The target was a DinB family protein.

Target sequence: MNHTATLYDFATQILASKVFFERSTSVLAEADSEFRPREEMMTVAQQVAHAAQTLNWFIDGASRPEGFDLNFEEESRIWREMKSLTAARVNFVAACERAVQFLRSRTPEELAHPLPPGPIMGGQPMSEIVWAMVEHTAHHRGALCVYARLLGKVPPMPYGG

Starting binder: MTEEELAEVKEAMSKKAAEIQDEVGPEKRFKVGSAFGKFIDIFAEASKYLPPEEAFKLASIVLDKAAKEIFTPEEYEKFFGN

Folding the sequences together gives this model.
């Protein structure tokens, strides 16, 4: 029986999340890549790279028997070194496509199967990663909308064009 | 070169990056995306001054250099060989 809203399946939720992210952040350009409001904050490029890395992290964790990789120090090095918004966007689009392919290749039984034990979502159905990925992407979209306004740019409305 | 034609090249290169990323581990994934992002930046800038074919060749040289730094000879042949 269908347990999700009839307007969206899991892969469609990722695609919508991607569109919303791209629309609202579209005013940011390569020249903005290293902008940060304060020294201790992520840059524009790092925010996008981190969004991409987290999508990959959820898919990798859901795909492997060991579960989610908790080596956050090593993971943070990858996105911390990102200096180009264009490069970050390539990684984000690819991560979204990878997530969509993964979700579309799963059977309902696989999507209902418990994630490996662990402190992050352990024991929850695999499908629970979808709302987490959407929520996290929206978190970075919101932050980047603030960054855009600090740069004097107005984020487009994401939901209807 | 039109904005639409430039967007098509960007999309094609992003798709190629994603295809390679599906076949490599997490460590190489971002390096691949970054190399193709650099291609896109160089291509876009060069196309202001050069015919598209020449801009593509120039950007491809930079991408090829980055690919040789990322991949073993076997991987390079797999993804970039004839």
């Amino acid at each position: 029986m269908n347990h999700t809203a009839t307007l969206y399946d899991f892969a469609t939720q990722i695609l919508a999340s991607k569109v919303f992210f791209e629309r609202s952040t579209s005013v940011l350009a390569e020249a903005d890549s290293e902008f940060r409001p304060r020294e201790e904050m992520m840059t524009v490029a790092q925010q996008v790279a981190h969004a991409a890395q987290t999508l990959n992290w959820f898919i990798d964790g859901a795909s492997r028997p060991e579960g989610f990789d908790l080596n956050f120090e090593e993971e943070s090095r990858i996105w911390r070194e990102m200096k180009s918004l264009t490069a970050a966007r390539v990684n984000f689009v690819a991560a979204c496509e990878r997530a969509v392919q993964f979700l579309r290749s799963r059977t309902p039984e696989e999507l209902a199967h418990p994630l490996p034990p662990g402190p992050i979502m352990g024991g929850q159905p695999m499908s629970e990663i979808v709302w987490a990925m959407v929520e996290h992407t929206a978190h970075h979209r919101g932050a980047l909308c603030v960054y855009a306004r600090l740069l004097g740019k107005v984020p487009p409305m994401p939901y209807g064009g | 070169m039109t904005e639409e034609e430039l967007a098509e090249v960007k999309e094609a290169m992003s798709k190629k990056a994603a295809e390679i990323q599906d076949e490599v581990g997490p460590e190489k994934r971002f390096k691949v995306g970054s190399a193709f992002g650099k291609f896109i930046d160089i291509f876009a800038e060069a196309s202001k001054y050069l015919p598209p074919e020449e801009a593509f060749k120039l950007a491809s040289i930079v991408l090829d250099k980055a690919a040789k730094e990322i991949f073993t000879p076997e991987e390079y042949e797999k993804f970039f060989g004839n």

Every structure here was modelled, and every verdict on binding was a prediction from those models, not a measurement.

## Step 1: Positions 10 and 30

With p.Lys10Tyr + p.Phe30Leu, predicted affinity rose. On the binder's first helix, Lys10 had no steady partner, whereas tyrosine lay against target Val93 and hydrogen-bonded to the backbone of target Arg89. On the second helix, the smaller Leu30 kept target Ile78 and Met82 but gave up Ala49, Ala52, Gln53 and Asn91. Neither replacement could be credited alone, and both were carried forward.

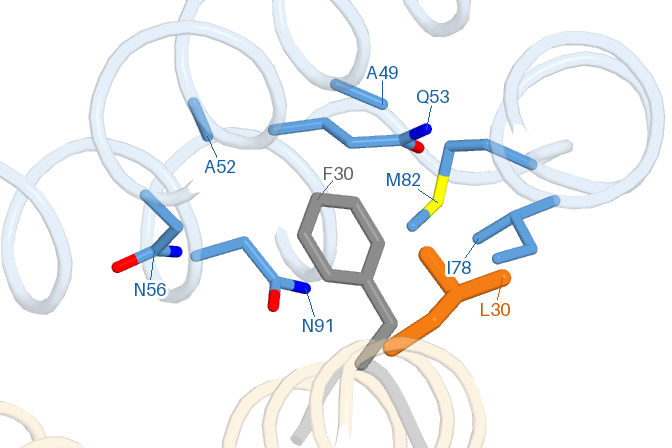
Here is p.Phe30Leu, old side chain gray and new orange, with target residues including Ile78 and Met82 in blue. In every panel, a dashed line is a polar contact in that particular model; the discussion ignores those that don't recur across predictions.

## Step 2: Position 14

Next, p.Ser14Leu left predicted affinity about level with the best design so far. This first-helix serine touched target Val93, and leucine reached Val90 as well. The extra hydrophobic contact brought no clear benefit, so serine stayed.

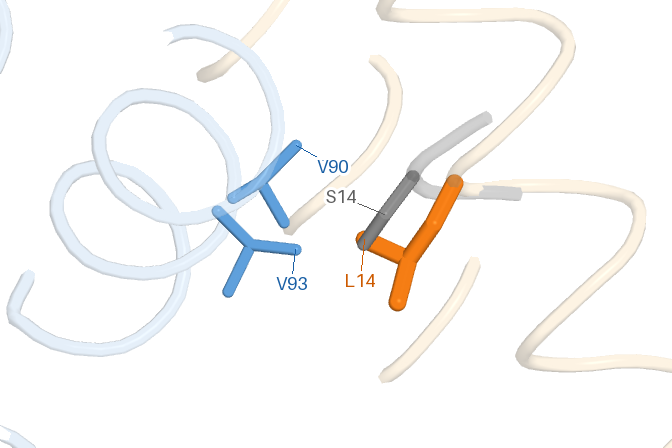
This view shows p.Ser14Leu beside target Val90 and Val93.

## Step 3: Position 61

The replacement p.Ile61Lys came out ahead in the prediction and was kept. Neither residue at this third-helix position steadily touched the target. Elsewhere, binder Arg29 gained contact with target Asn56, while binder Leu30 traded target Met82 for Trp79 and made a backbone hydrogen bond to target Asn91. The effect may have been indirect; no contact at position 61 explained it.

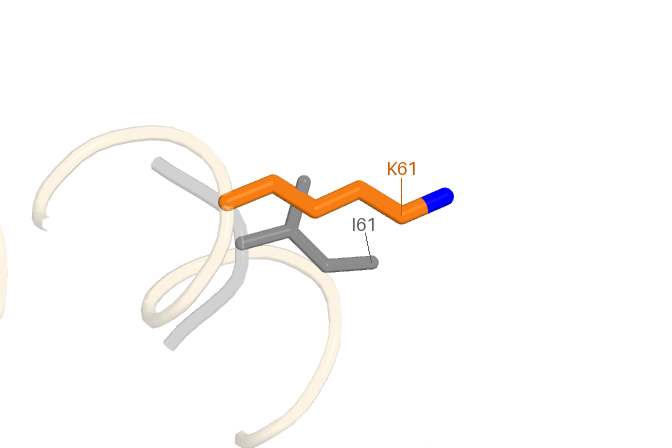
Here p.Ile61Lys appears with no target residue close enough to draw.

## Step 4: Positions 27 and 29

Predicted affinity fell steeply with p.Glu27Trp + p.Arg29Val. On the second helix, Glu27 had grazed target Ile78, and Arg29 had formed a salt bridge with target Asp60. The variant could not be placed reliably on the target. Losing that bridge was a plausible cause, though the bulky tryptophan may have contributed.

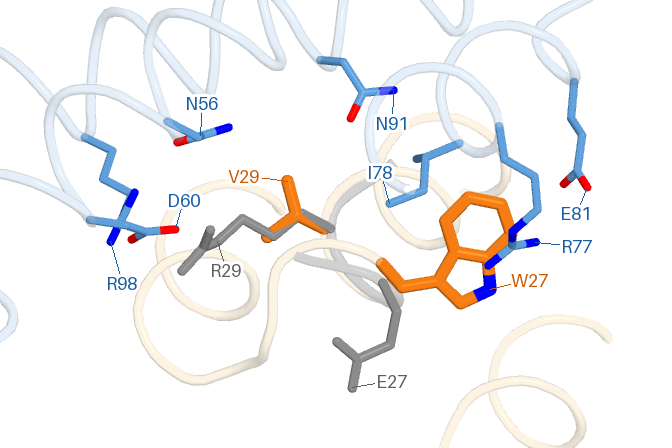
Laid onto the earlier pose, p.Glu27Trp + p.Arg29Val appears near target Asp60, Arg77 and Ile78.

## Step 5: Positions 14 and 22

The first-helix pair p.Ser14Lys + p.Asp22Gln came out far behind in the prediction, with no dependable binding arrangement. Binder Asp22 had made a salt bridge with target Arg98, which neutral glutamine could not preserve. Lysine also brought a long, charged chain where serine had met the target's nonpolar Val93. Either could have hurt.

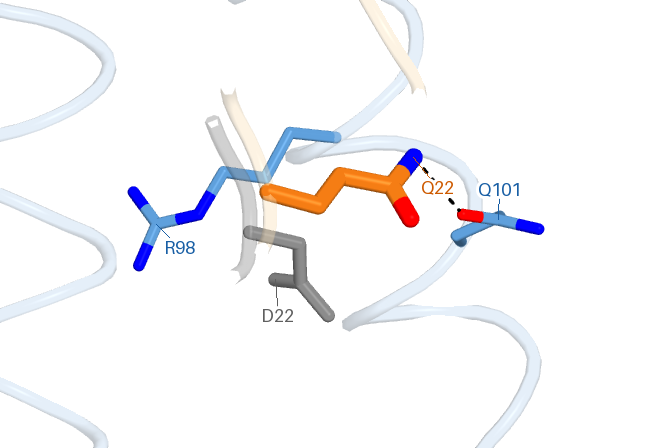
This close-up shows p.Asp22Gln with target Arg98 and Gln101.

## Step 6: Position 29

On its own, p.Arg29Tyr made predicted affinity fall sharply. The binder's arginine had rested against target Asn56 and paired with Asp60; with tyrosine, the complex became uncertain. This suggested that a flexible, positive side chain suited the spot, despite the target's similarly charged Arg98 nearby.

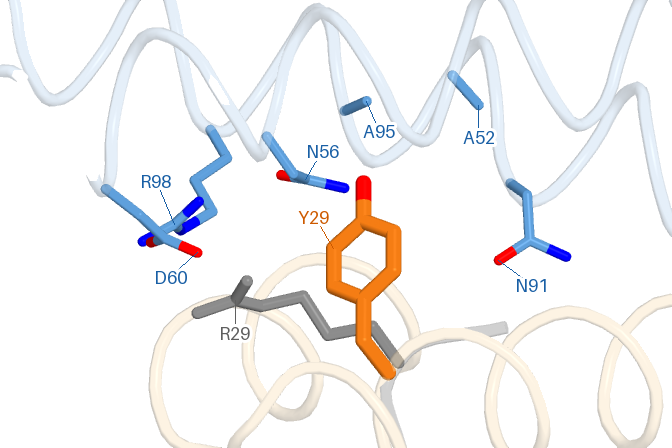
Overlaid on the earlier pose, p.Arg29Tyr sits near target Asn56, Asp60 and Arg98.

## Step 7: Position 22

With p.Asp22Trp, predicted affinity rose greatly. The binder lost its salt bridge to target Arg98, but tryptophan still lay against that residue, reached target Ile59 and Phe102, and hydrogen-bonded to Gln101. Covering a hydrophobic patch with a broad ring was probably worth more than the charge pair. Among other shifts, binder Glu11 gained a salt bridge with target Lys18. This became the best design so far.

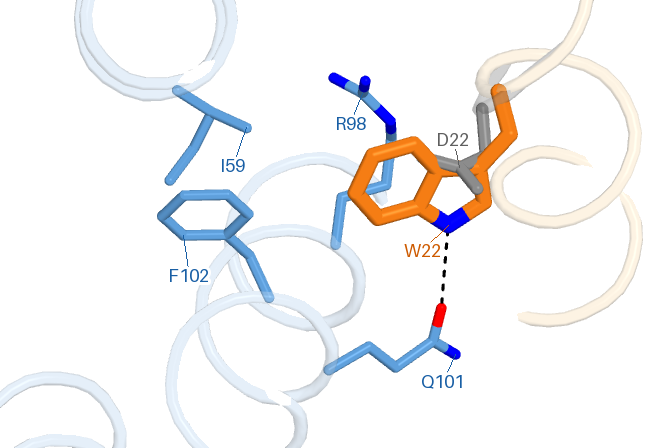
Here p.Asp22Trp is drawn with target Ile59, Arg98, Gln101 and Phe102.

## Step 8: Position 21

One residue along, p.Gln21Tyr roughly tied in the prediction. Tyrosine preserved glutamine's hydrogen bond to target Asn91 and added packing against Asn56, Ala94 and Arg98. However, binder Glu11 lost its salt bridge and binder Tyr10 left target Thr86. Gains and losses perhaps cancelled, and Gln21 remained.

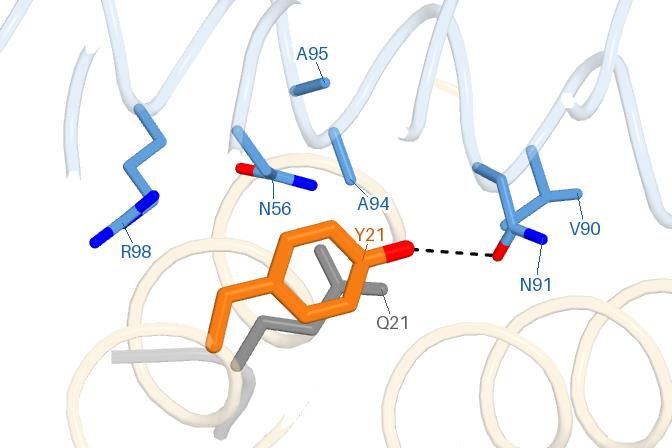
This view places p.Gln21Tyr among target Asn56, Asn91, Ala94 and Arg98.

## Step 9: Positions 37 and 40

On the second helix, p.Gly37Trp + p.Ile40His finished far behind in the prediction. Binder Gly37 had skimmed target Thr86, Ala87 and Val90, and binder Ile40 had leaned on Thr86. No trustworthy complex emerged. There may have been no room for tryptophan, although that could not be separated from the loss of isoleucine.

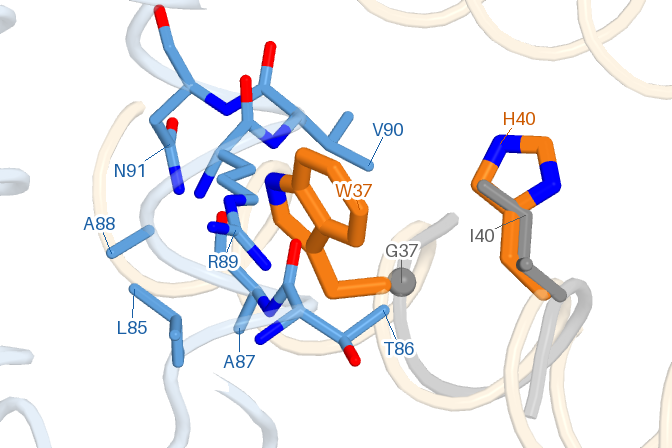
On the earlier pose, p.Gly37Trp + p.Ile40His is shown by target Thr86, Ala87 and Val90.

## Step 10: Positions 17 and 40

Then came p.Ala17Val + p.Ile40Glu, and predicted affinity fell a long way, leaving the binder's placement unresolved. Its first-helix Ala17 had lightly touched target Val90 and Ala94. Branched valine might have crowded them, or charged glutamate might have been a poor substitute for isoleucine against target Thr86.

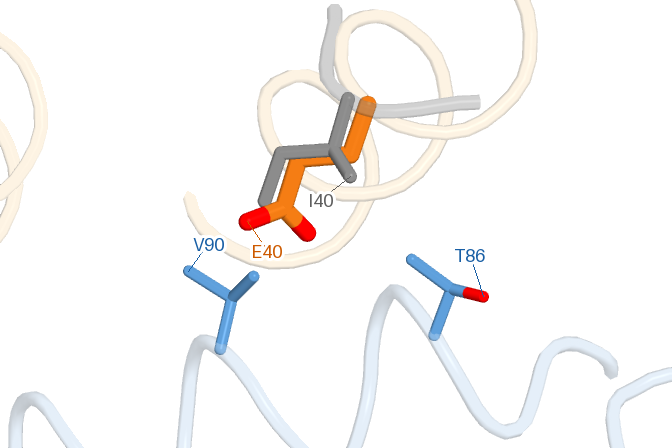
Superimposed on the earlier pose, p.Ile40Glu appears with target Thr86 and Val90.

## Step 11: Positions 17 and 41

For p.Ala17Lys + p.Asp41Asn, the fall in predicted affinity was large, and the model settled on no convincing fit. Binder Asp41 had hydrogen-bonded to target Thr86, something asparagine could in principle also do. That made the long lysine, facing target Val90 and Ala94, the likelier cause, though it was never tested alone.

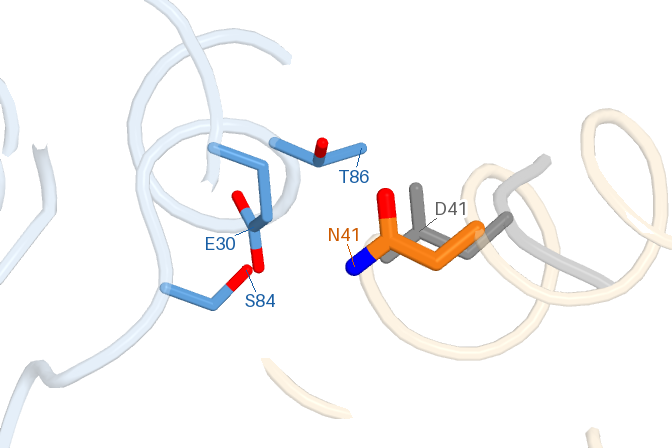
Set on the earlier pose, p.Asp41Asn lies near target Glu30, Ser84 and Thr86.

## Step 12: Position 33

The single replacement p.Gly33His came out far behind in the prediction. This second-helix glycine had just brushed target Ala87, Val90 and Asn91. The variant had no reliable placement, plausibly because the helices ran too close together to admit a ring.

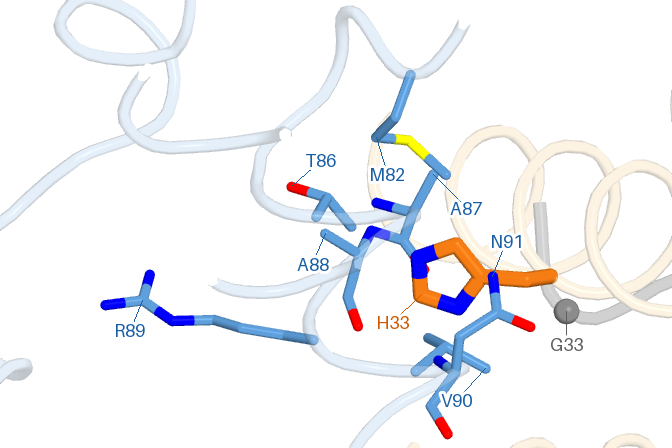
Here p.Gly33His is laid onto the earlier pose beside target Ala87, Val90 and Asn91.

## Step 13: Positions 11 and 22

Predicted affinity fell heavily with p.Glu11Arg + p.Trp22Tyr. Reversing the charge at binder position 11 removed the bridge to target Lys18, and arginine found no steady partner. Binder Tyr22 still touched target Arg98 and Gln101, but lost the hydrogen bond and missed Ile59 and Phe102. Binder Tyr10 and Lys15 lost packing too. Both replacements may have mattered.

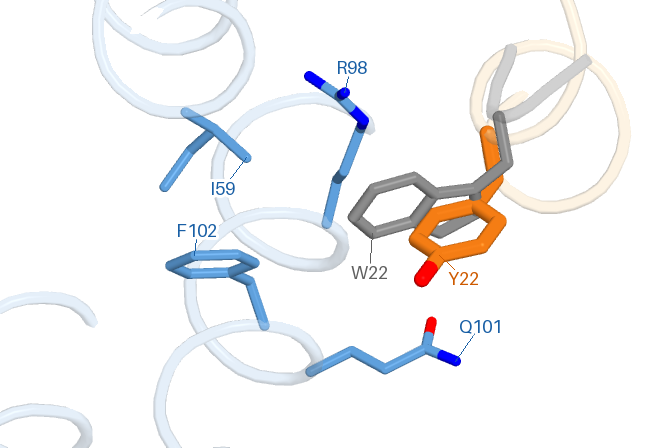
This close-up shows p.Trp22Tyr with target Ile59, Arg98, Gln101 and Phe102.

## Step 14: Positions 18 and 26

The combination p.Ala18Trp + p.Pro26Tyr landed far behind in the prediction. Binder Ala18 had nestled against target Ala94 and Glu97, while Pro26, on the binder's second helix, had scarcely reached target Ile78. Added bulk or an altered backbone could have been responsible, but the modelled complex was too uncertain to tell.

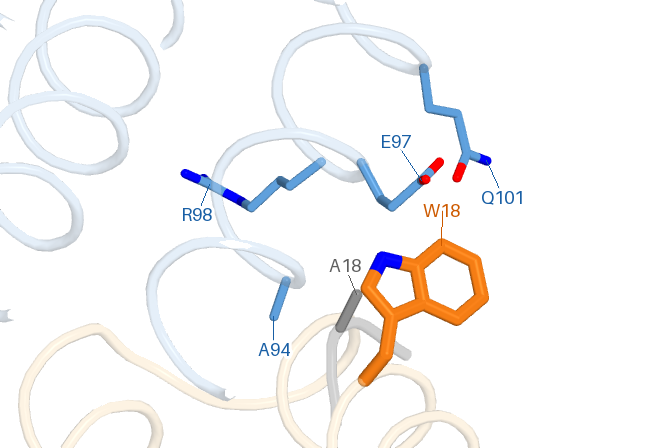
Here is p.Ala18Trp alongside target Ala94, Glu97, Arg98 and Gln101.

## Step 15: Position 41

After p.Asp41Leu, predicted affinity was essentially unchanged. Leucine, on the second helix, packed against target Glu30 and Thr86, removing a negative charge near the former but sacrificing the hydrogen bond to the latter. It looked like an even trade, and Asp41 stayed.

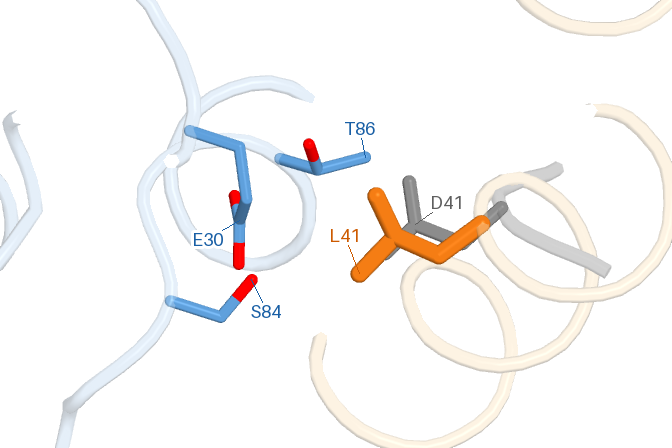
This view shows p.Asp41Leu with target Glu30, Ser84 and Thr86.

## Step 16: Positions 14 and 29

With p.Ser14Phe + p.Arg29Glu, the design came out far behind in the prediction and lacked a credible bound structure. Glutamate put a negative charge where arginine had paired with target Asp60, so repulsion was a reasonable explanation. The bulky phenylalanine near target Val93 and Ala94 could also have interfered.

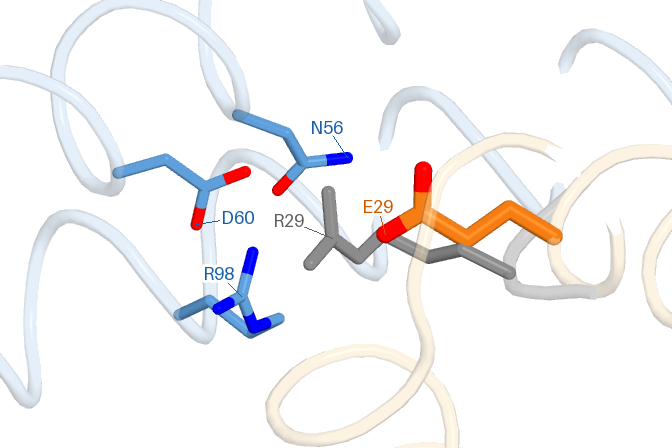
Mapped onto the earlier pose, p.Arg29Glu appears with target Asn56, Asp60 and Arg98.

## What the predictions favored

The best design overall came from step 7. It carried p.Lys10Tyr + p.Asp22Trp + p.Phe30Leu + p.Ile61Lys, had a confidently modelled interface, and stood far ahead of the start in predicted affinity.

Final sequence: MTEEELAEVYEAMSKKAAEIQWEVGPEKRLKVGSAFGKFIDIFAEASKYLPPEEAFKLASKVLDKAAKEIFTPEEYEKFFGN

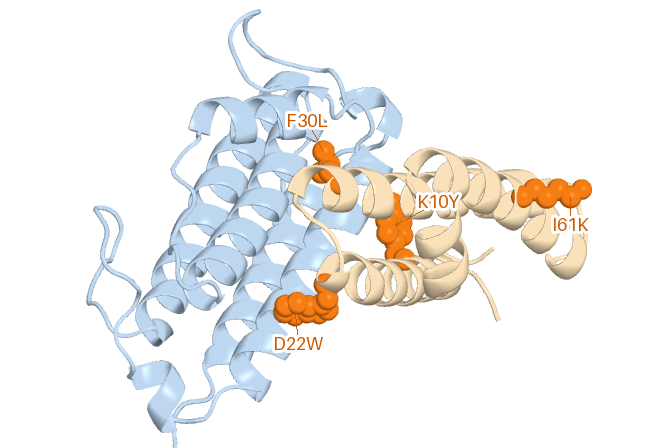
The whole final complex has the target in pale blue, the binder in pale orange, and side chains changed from the start as orange spheres.

Two binder helices carried the interface. The predictions most clearly favored tryptophan at position 22, against target Ile59, Arg98 and Phe102, and arginine at 29, paired with target Asp60. Binder Tyr10 and Leu30 were favored as a pair, and Lys61 helped without steady contact. Supporting links joined binder Glu11 to target Lys18, binder Gln21 to target Asn91, and binder Ile40 to target Thr86, though their individual worth remained unsettled.

The predictions also favored glycine at binder position 33 and, less certainly, small residues at 17, 18 and 37, all facing the target helix running from Thr86 to Phe102. Extra packing at binder positions 14, 21 and 41 brought no clear gain. The things to avoid were bulk where the helices ran close, and losing the positive charge opposite target Asp60.